Engineer: The target is an MPN domain-containing protein from Pseudomonadota, possibly just one domain of it: MSDDEIIHHALCILEERLNKPDYVVNSPTDVARYLKLHYEGLEYESFRVMFLNSQHGLIRLKELFRGTINSAAIYPREVVKAALAFNAAAVVLSHNHPSGDPKPSQADRHITRHLVDALKLIDVKVLDHIVVGGNDSYSFAEHGLM

The starting design is a 72-residue minibinder: SAEEELEALMRALVRLAARRARRLGGKRAARRVLLELINEMPDLSDDLFMKMLRRFVRRVATGSDGDDDDDD

Predicted structure:
């Protein structure tokens, strides 16, 4: 079994778990594992959102932006559009740092606040923002930034 | 100015969209109407986009069909 086949199998297992009601809220370790696998080997920054239904089951993980992430690159319009199209009730925001250091920048904090404000207007709760750096991750919620 | 004209158009489209959303009823319908409104106005700046969102949500929630000239 190739490395790609092993990763795909692991993602299928995690998605089946994450589709269950409230699993996302109750198992942050598996959320981090899921995201780390999706970011495995990426050499560029990618901003991806987990869209969740009203029972907090995973609907979709979608990449919304690529390249250097800053406040000018992440548009609330696109996140709001996707949330409406998927009929999401909640989201988990995420992106990666190819450097391997998951510590959020000041720009990451500002973008997160802006997106929380926009999504609140349409009753979509931002549960967390997970930054992935190699095998490490950083949760805004765990560090009191949410 | 061109920005003032775009904002006036946005306000008019918000009024029509909010009325349609209220007529259809329910949160699902309002979300679909809002998505359509966003797609009708792809060129709004981030500031105008946020203003559009706030105005739409307020009009749908309060049922205000009247004058909303004292916005912000």
């Amino acid at each position: 079994m190739s490395d790609d086949e092993i990763i795909h199998h692991a993602l299928c297992i995690l998605e089946e778990r994450l589709n269950k009601p409230d699993y996302v809220v109750n198992s942050p370790t598996d959320v981090a594992r899921y995201l780390k696998l999706h970011y495995e080997g990426l050499e560029y920054e990618s901003f991806r959102v987990m869209f969740l239904n009203s029972q907090h089951g995973l609907i979709r993980l979608k990449e919304l932006f690529r390249g250097t992430i800053n406040s000018a690159a992440i548009y609330p319009r696109e996140v709001v559009k996707a949330a409406l199209a998927f009929n999401a009730a909640a989201v988990v925001l995420s992106h990666n740092h190819p450097s391997g250091d998951p510590k959020p920048s000041q720009a990451d904090r500002h973008i997160t606040r802006h997106l929380v404000d926009a999504l609140k207007l349409i009753d979509v709760k931002v549960l967390d923002h997970i930054v992935v750096g190699g095998n490490d991750s950083y949760s805004f919620a765990e560090h009191g930034l949410m | 100015s061109a920005e003032e004209e775009l904002e006036a158009l946005m306000r008019a489209l918000v009024r029509l969209a909010a009325r349609r959303a209220r007529r259809l009823g329910g949160k699902r319908a309002a979300r679909r109407v809002l998505l359509e409104l966003i797609n009708e106005m792809p060129d709004l700046s981030d500031d105008l986009f946020m203003k559009m969102l706030r105005r739409f949500v307020r009009r749908v929630a309060t049922g205000s069909d009247g004058d909303d000239d004292d916005d912000d």

Where do they meet?

Analyst: On a largely helical patch of the target, where hydrophobic Val80, Leu84 and Leu121 lie among charged Arg77, Lys81 and Asp123. The binder covers it with helices 2 and 3 and the loop between them. All structures and outcomes here are computed rather than measured, with each effect drawn from comparing predicted interfaces.

Engineer: What does V57R, in helix 3, do?

Analyst: It is predicted to be advantageous. The binder's Val57 only grazes target Leu121. Arginine lies against that leucine, hydrogen bonds to the backbone of target Lys120 and Leu121, and forms a salt bridge with Asp123. Its long stem and charged tip seem to suit a hydrophobic spot beside an acid. This becomes the working design.

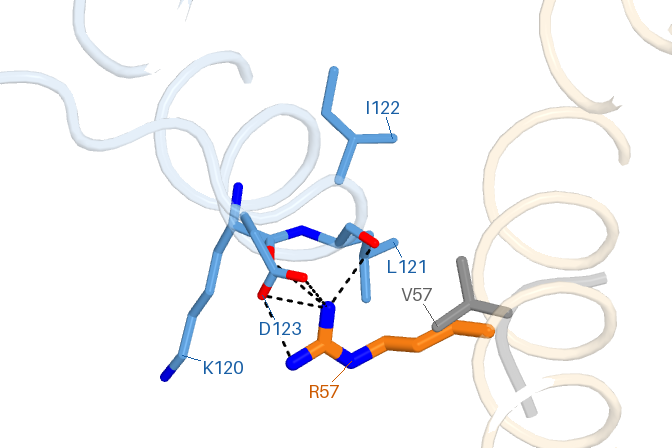
V57R, with the old side chain gray, the new one orange, and target Lys120, Leu121, Ile122 and Asp123 blue. Dashes in these pictures mark polar contacts in a single prediction; the text follows the consensus of the predictions, so the two can differ.

Engineer: And R57K at the same position?

Analyst: Predicted affinity is about the same. Lysine loses the backbone hydrogen bonds but keeps the packing with target Leu121 and the salt bridge to Asp123, suggesting that those two matter more. Arg57 stays.

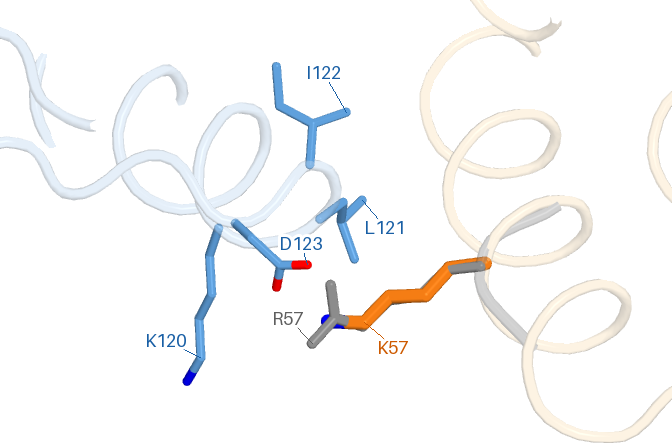
R57K beside target Lys120, Leu121, Ile122 and Asp123.

Engineer: The next round pairs D46Y in helix 3 with G66S in the tail.

Analyst: The modelled interaction gets stronger, and both are kept. Binder Asp46 hardly reaches target Pro76 and His114, whereas tyrosine rests its ring against both and hydrogen bonds to the His114 backbone. Binder Met50 gives up its own contact with that histidine. Position 66 has no lasting target contact either way, so tyrosine is the likelier cause, though the pair is never separated.

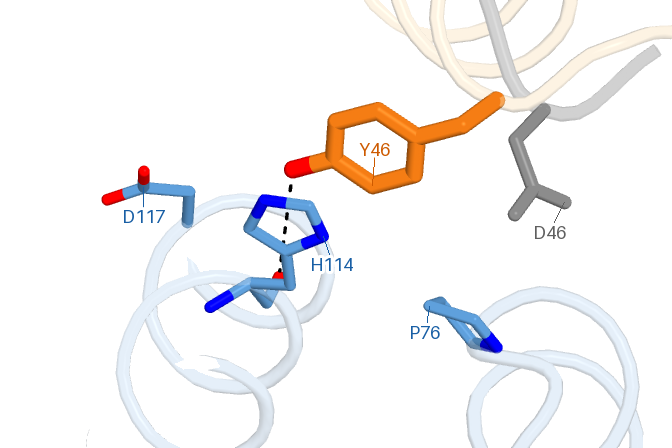
D46Y with target Pro76, His114 and Asp117.

Engineer: What about P42L, in the loop between helices 2 and 3?

Analyst: It is predicted to be severely damaging. Binder Pro42 merely brushes target Arg77, yet with leucine the binder cannot be placed reliably, so there are no new contacts to interpret. Proline restricts the backbone and may hold this loop in shape. It stays.

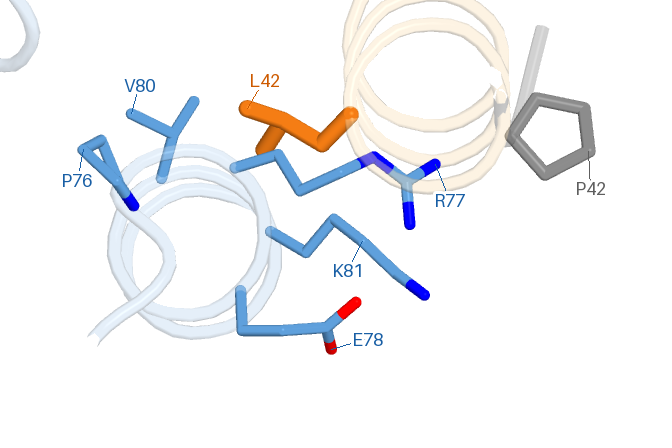
P42L overlaid on the earlier design's pose, near target Pro76, Arg77, Glu78, Val80 and Lys81.

Engineer: How does L34F in helix 2 fare?

Analyst: Predicted affinity is much lower, so Leu34 remains. Leucine sits against target Leu84. Phenylalanine keeps that contact and reaches Ile122, while binder Leu53 picks up target Ala118. Added contacts don't explain the loss, though the rigid ring may fit poorly between the helices.

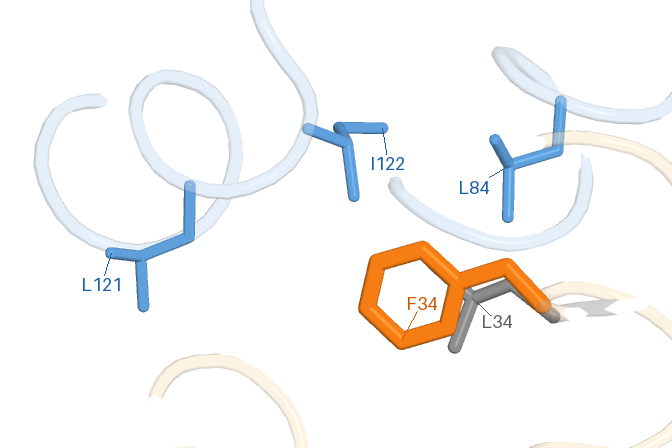
L34F among target Leu84, Leu121 and Ile122.

Engineer: Back in the loop, what does P42W do?

Analyst: The modelled interaction gets far weaker, and the mutation is dropped. The faint contact with target Arg77 becomes a hydrogen bond from the binder's backbone, and binder Ile38 also meets that arginine. As with leucine, losing proline's constraint may be the real cost.

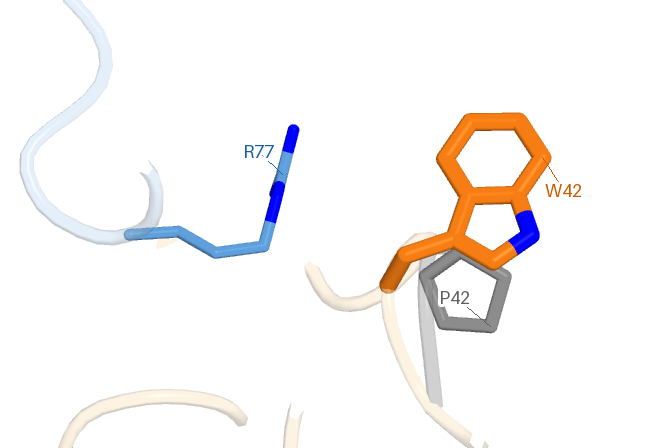
P42W next to target Arg77.

Engineer: And L16P, in helix 1?

Analyst: Predicted affinity is higher, and Pro16 joins the working design. Neither residue holds a contact with the target, but a salt bridge appears between binder Asp43 and target Arg77. Proline tends to disrupt helices, so it might shift how the binder settles, though that link is uncertain.

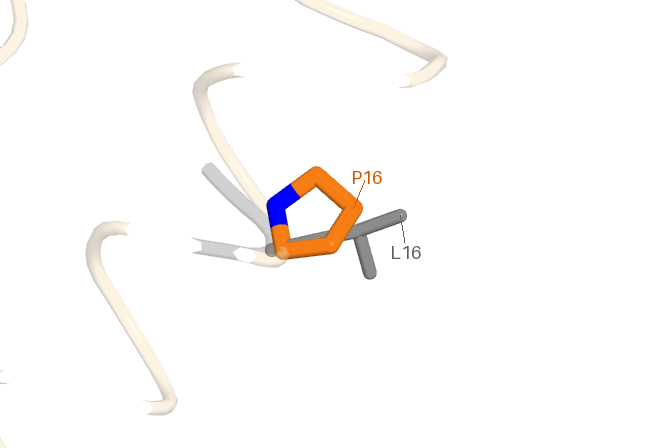
L16P, with no target residue near enough to be drawn.

Engineer: What follows from K27S in helix 2?

Analyst: It is predicted to be tolerated. Binder Lys27 leans on target Asp123, and serine lets go of it. That contact appears dispensable, perhaps because binder Arg57 already pairs with the acid. The working design keeps lysine.

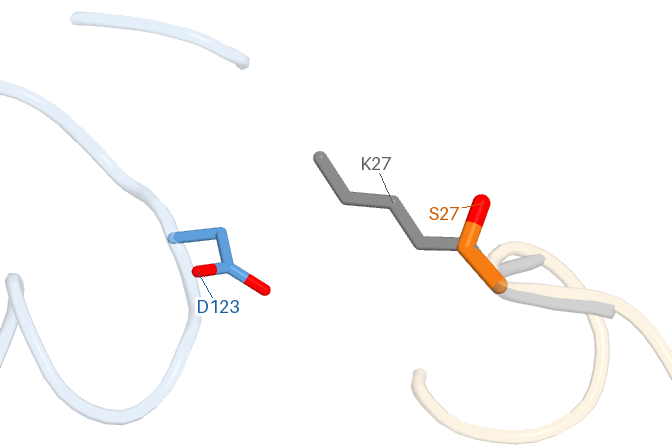
K27S near target Asp123.

Engineer: This round combines L34K in helix 2 and R54K in helix 3.

Analyst: Together they are predicted to be damaging, and neither is kept. Lys34 retains target Leu84 and adds Ile122, Lys54 touches target Leu121 as arginine does, and the binder's Pro42 backbone gains a hydrogen bond to target Arg77. Placing a charge among hydrophobic side chains at position 34 is a plausible cost, but the two effects can't be separated.

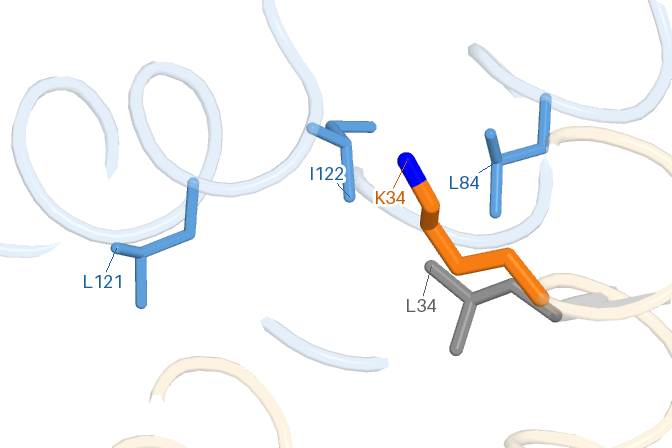
L34K with target Leu84, Leu121 and Ile122.

Engineer: What about N39R, in helix 2?

Analyst: The modelled interaction is essentially unchanged. Binder Asn39 hydrogen bonds to target Lys81, while arginine only skims Lys81 and Ala85. The backbones of binder Ile38 and Met41 gain hydrogen bonds to target Arg77, which may compensate. Asn39 stays.

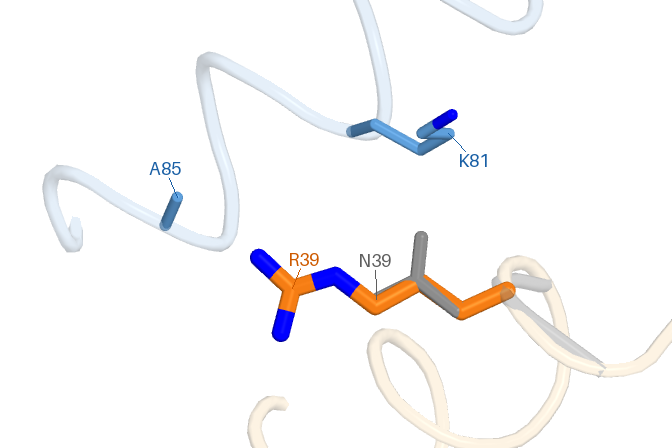
N39R beside target Lys81 and Ala85.

Engineer: And a small residue there, N39S?

Analyst: That is also predicted to be tolerated, and it isn't adopted. Serine loses the hydrogen bond and makes only glancing contact with target Arg77 and Lys81. The same backbone bonds to Arg77 appear.

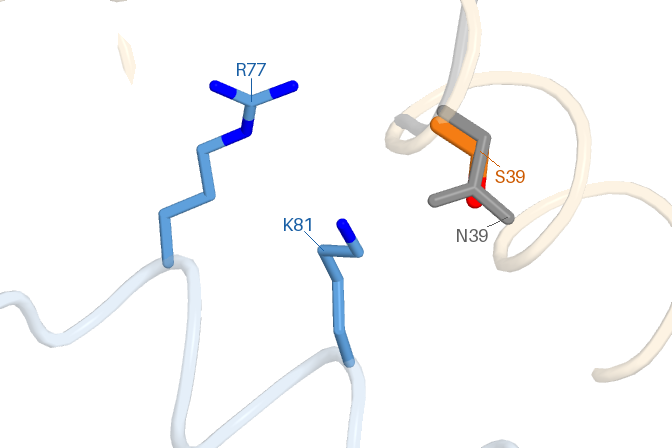
N39S beside target Arg77 and Lys81.

Engineer: What of N39Q, which keeps the amide?

Analyst: Predicted affinity again holds level. The longer glutamine scarcely meets target Lys81, and this time nothing is gained elsewhere, so the original hydrogen bond probably contributes little. The working design is unchanged.

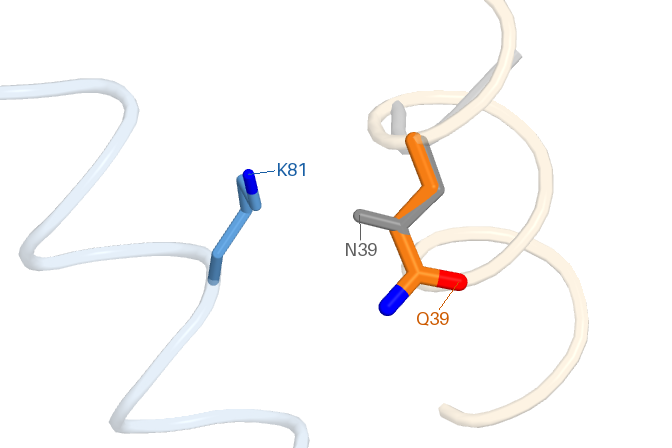
N39Q beside target Lys81.

Engineer: How does P42W fare now that the binder carries Pro16?

Analyst: The modelled interaction gets weaker. Pro42 has no persistent target contact in this design, and the tryptophan's backbone again hydrogen bonds to target Arg77. This fits a role for proline in shaping the loop, and it is retained.

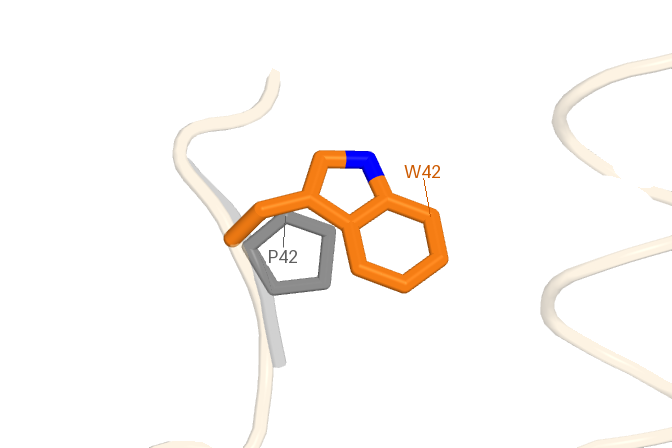
P42W, with no target residue close enough to appear.

Engineer: Next come L44D in the loop and F49Y in helix 3.

Analyst: Predicted affinity is lower, so both are set aside. Position 44 only brushes target Arg77 before and after. Binder Phe49 lies against target Arg77 and Val80, but tyrosine loses Val80, while the binder's Pro42 backbone gains a bond to Arg77. The added hydroxyl may suit this spot poorly, or aspartate may unsettle the loop.

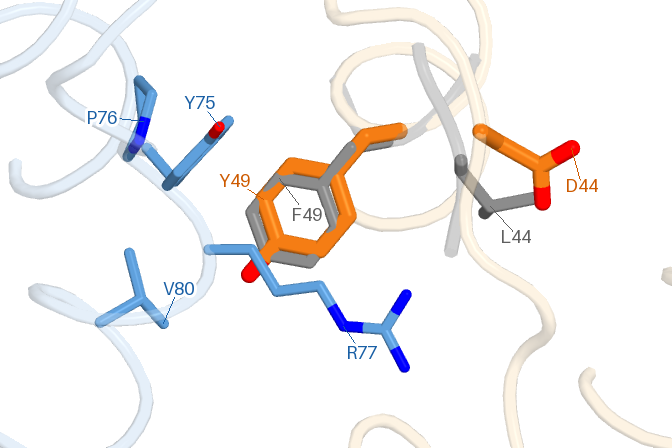
F49Y and L44D near target Tyr75, Pro76, Arg77 and Val80.

Engineer: And F49L alone?

Analyst: It is predicted to be tolerated. Leucine keeps target Arg77 and trades Val80 for Pro76, and binder Arg57 stops packing against target Leu121. Neither an aromatic ring nor the Val80 contact seems essential here, so losing Val80 may not explain the previous round. Phe49 stays.

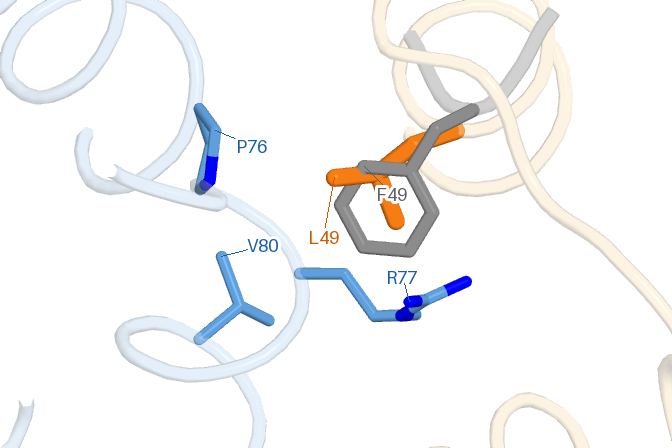
F49L with target Pro76, Arg77 and Val80.

Engineer: What happens with L44W in the loop plus L53F in helix 3?

Analyst: The modelled interaction gets much weaker, and neither is carried forward. Position 44 still hardly touches target Arg77. Binder Leu53 contacts target Leu121, and phenylalanine adds Val80, Ala118 and Ile122. However, binder Arg31 loses its hydrogen bond to target Asn87, and binder Arg54 comes off Leu121. The ring may wedge the surfaces apart, although tryptophan could share the blame.

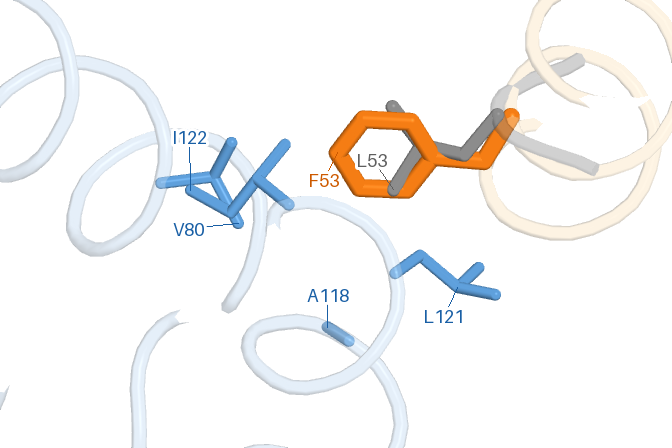
L53F among target Val80, Ala118, Leu121 and Ile122.

Engineer: Which design is best overall?

Analyst: The one carrying L16P, D46Y, V57R and G66S. Its predicted affinity is far higher than the starting design's, and its interface is modelled with confidence. Its sequence is: SAEEELEALMRALVRPAARRARRLGGKRAARRVLLELINEMPDLSYDLFMKMLRRFRRRVATGSDSDDDDDD

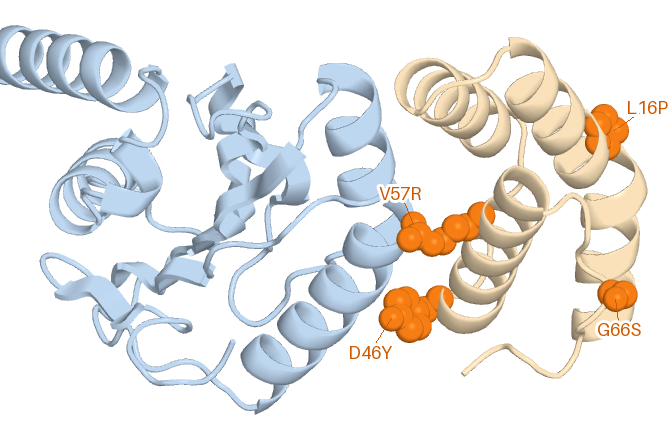
The whole final complex, with the target pale blue, the binder pale orange and side chains that differ from the start as orange spheres.

Engineer: So what does this target want from a binder?

Analyst: The predictions favor moderately sized hydrophobic side chains in the middle. On helix 2, Leu34, Leu35 and Ile38 cover the target from Arg77 to Ala85. On helix 3, phenylalanine or leucine at 49 meets target Arg77, while Met50, Leu53 and Arg54 gather around target Leu121.

Around that core, they favor a long positive side chain at 57 for target Asp123, and probably tyrosine at 46 for target Pro76 and His114. Binder Arg31 bonds to target Asn87 and binder Asp43 pairs with target Arg77, though neither is tested directly. Positions 27 and 39 appear forgiving.

They disfavor replacing the loop's Pro42 or putting phenylalanine at 34. Paired mutations also cast doubt on a charge at 34 and extra bulk at 53. Several variants add contacts yet have lower predicted affinity, so fit appears to matter more than touching more of the target.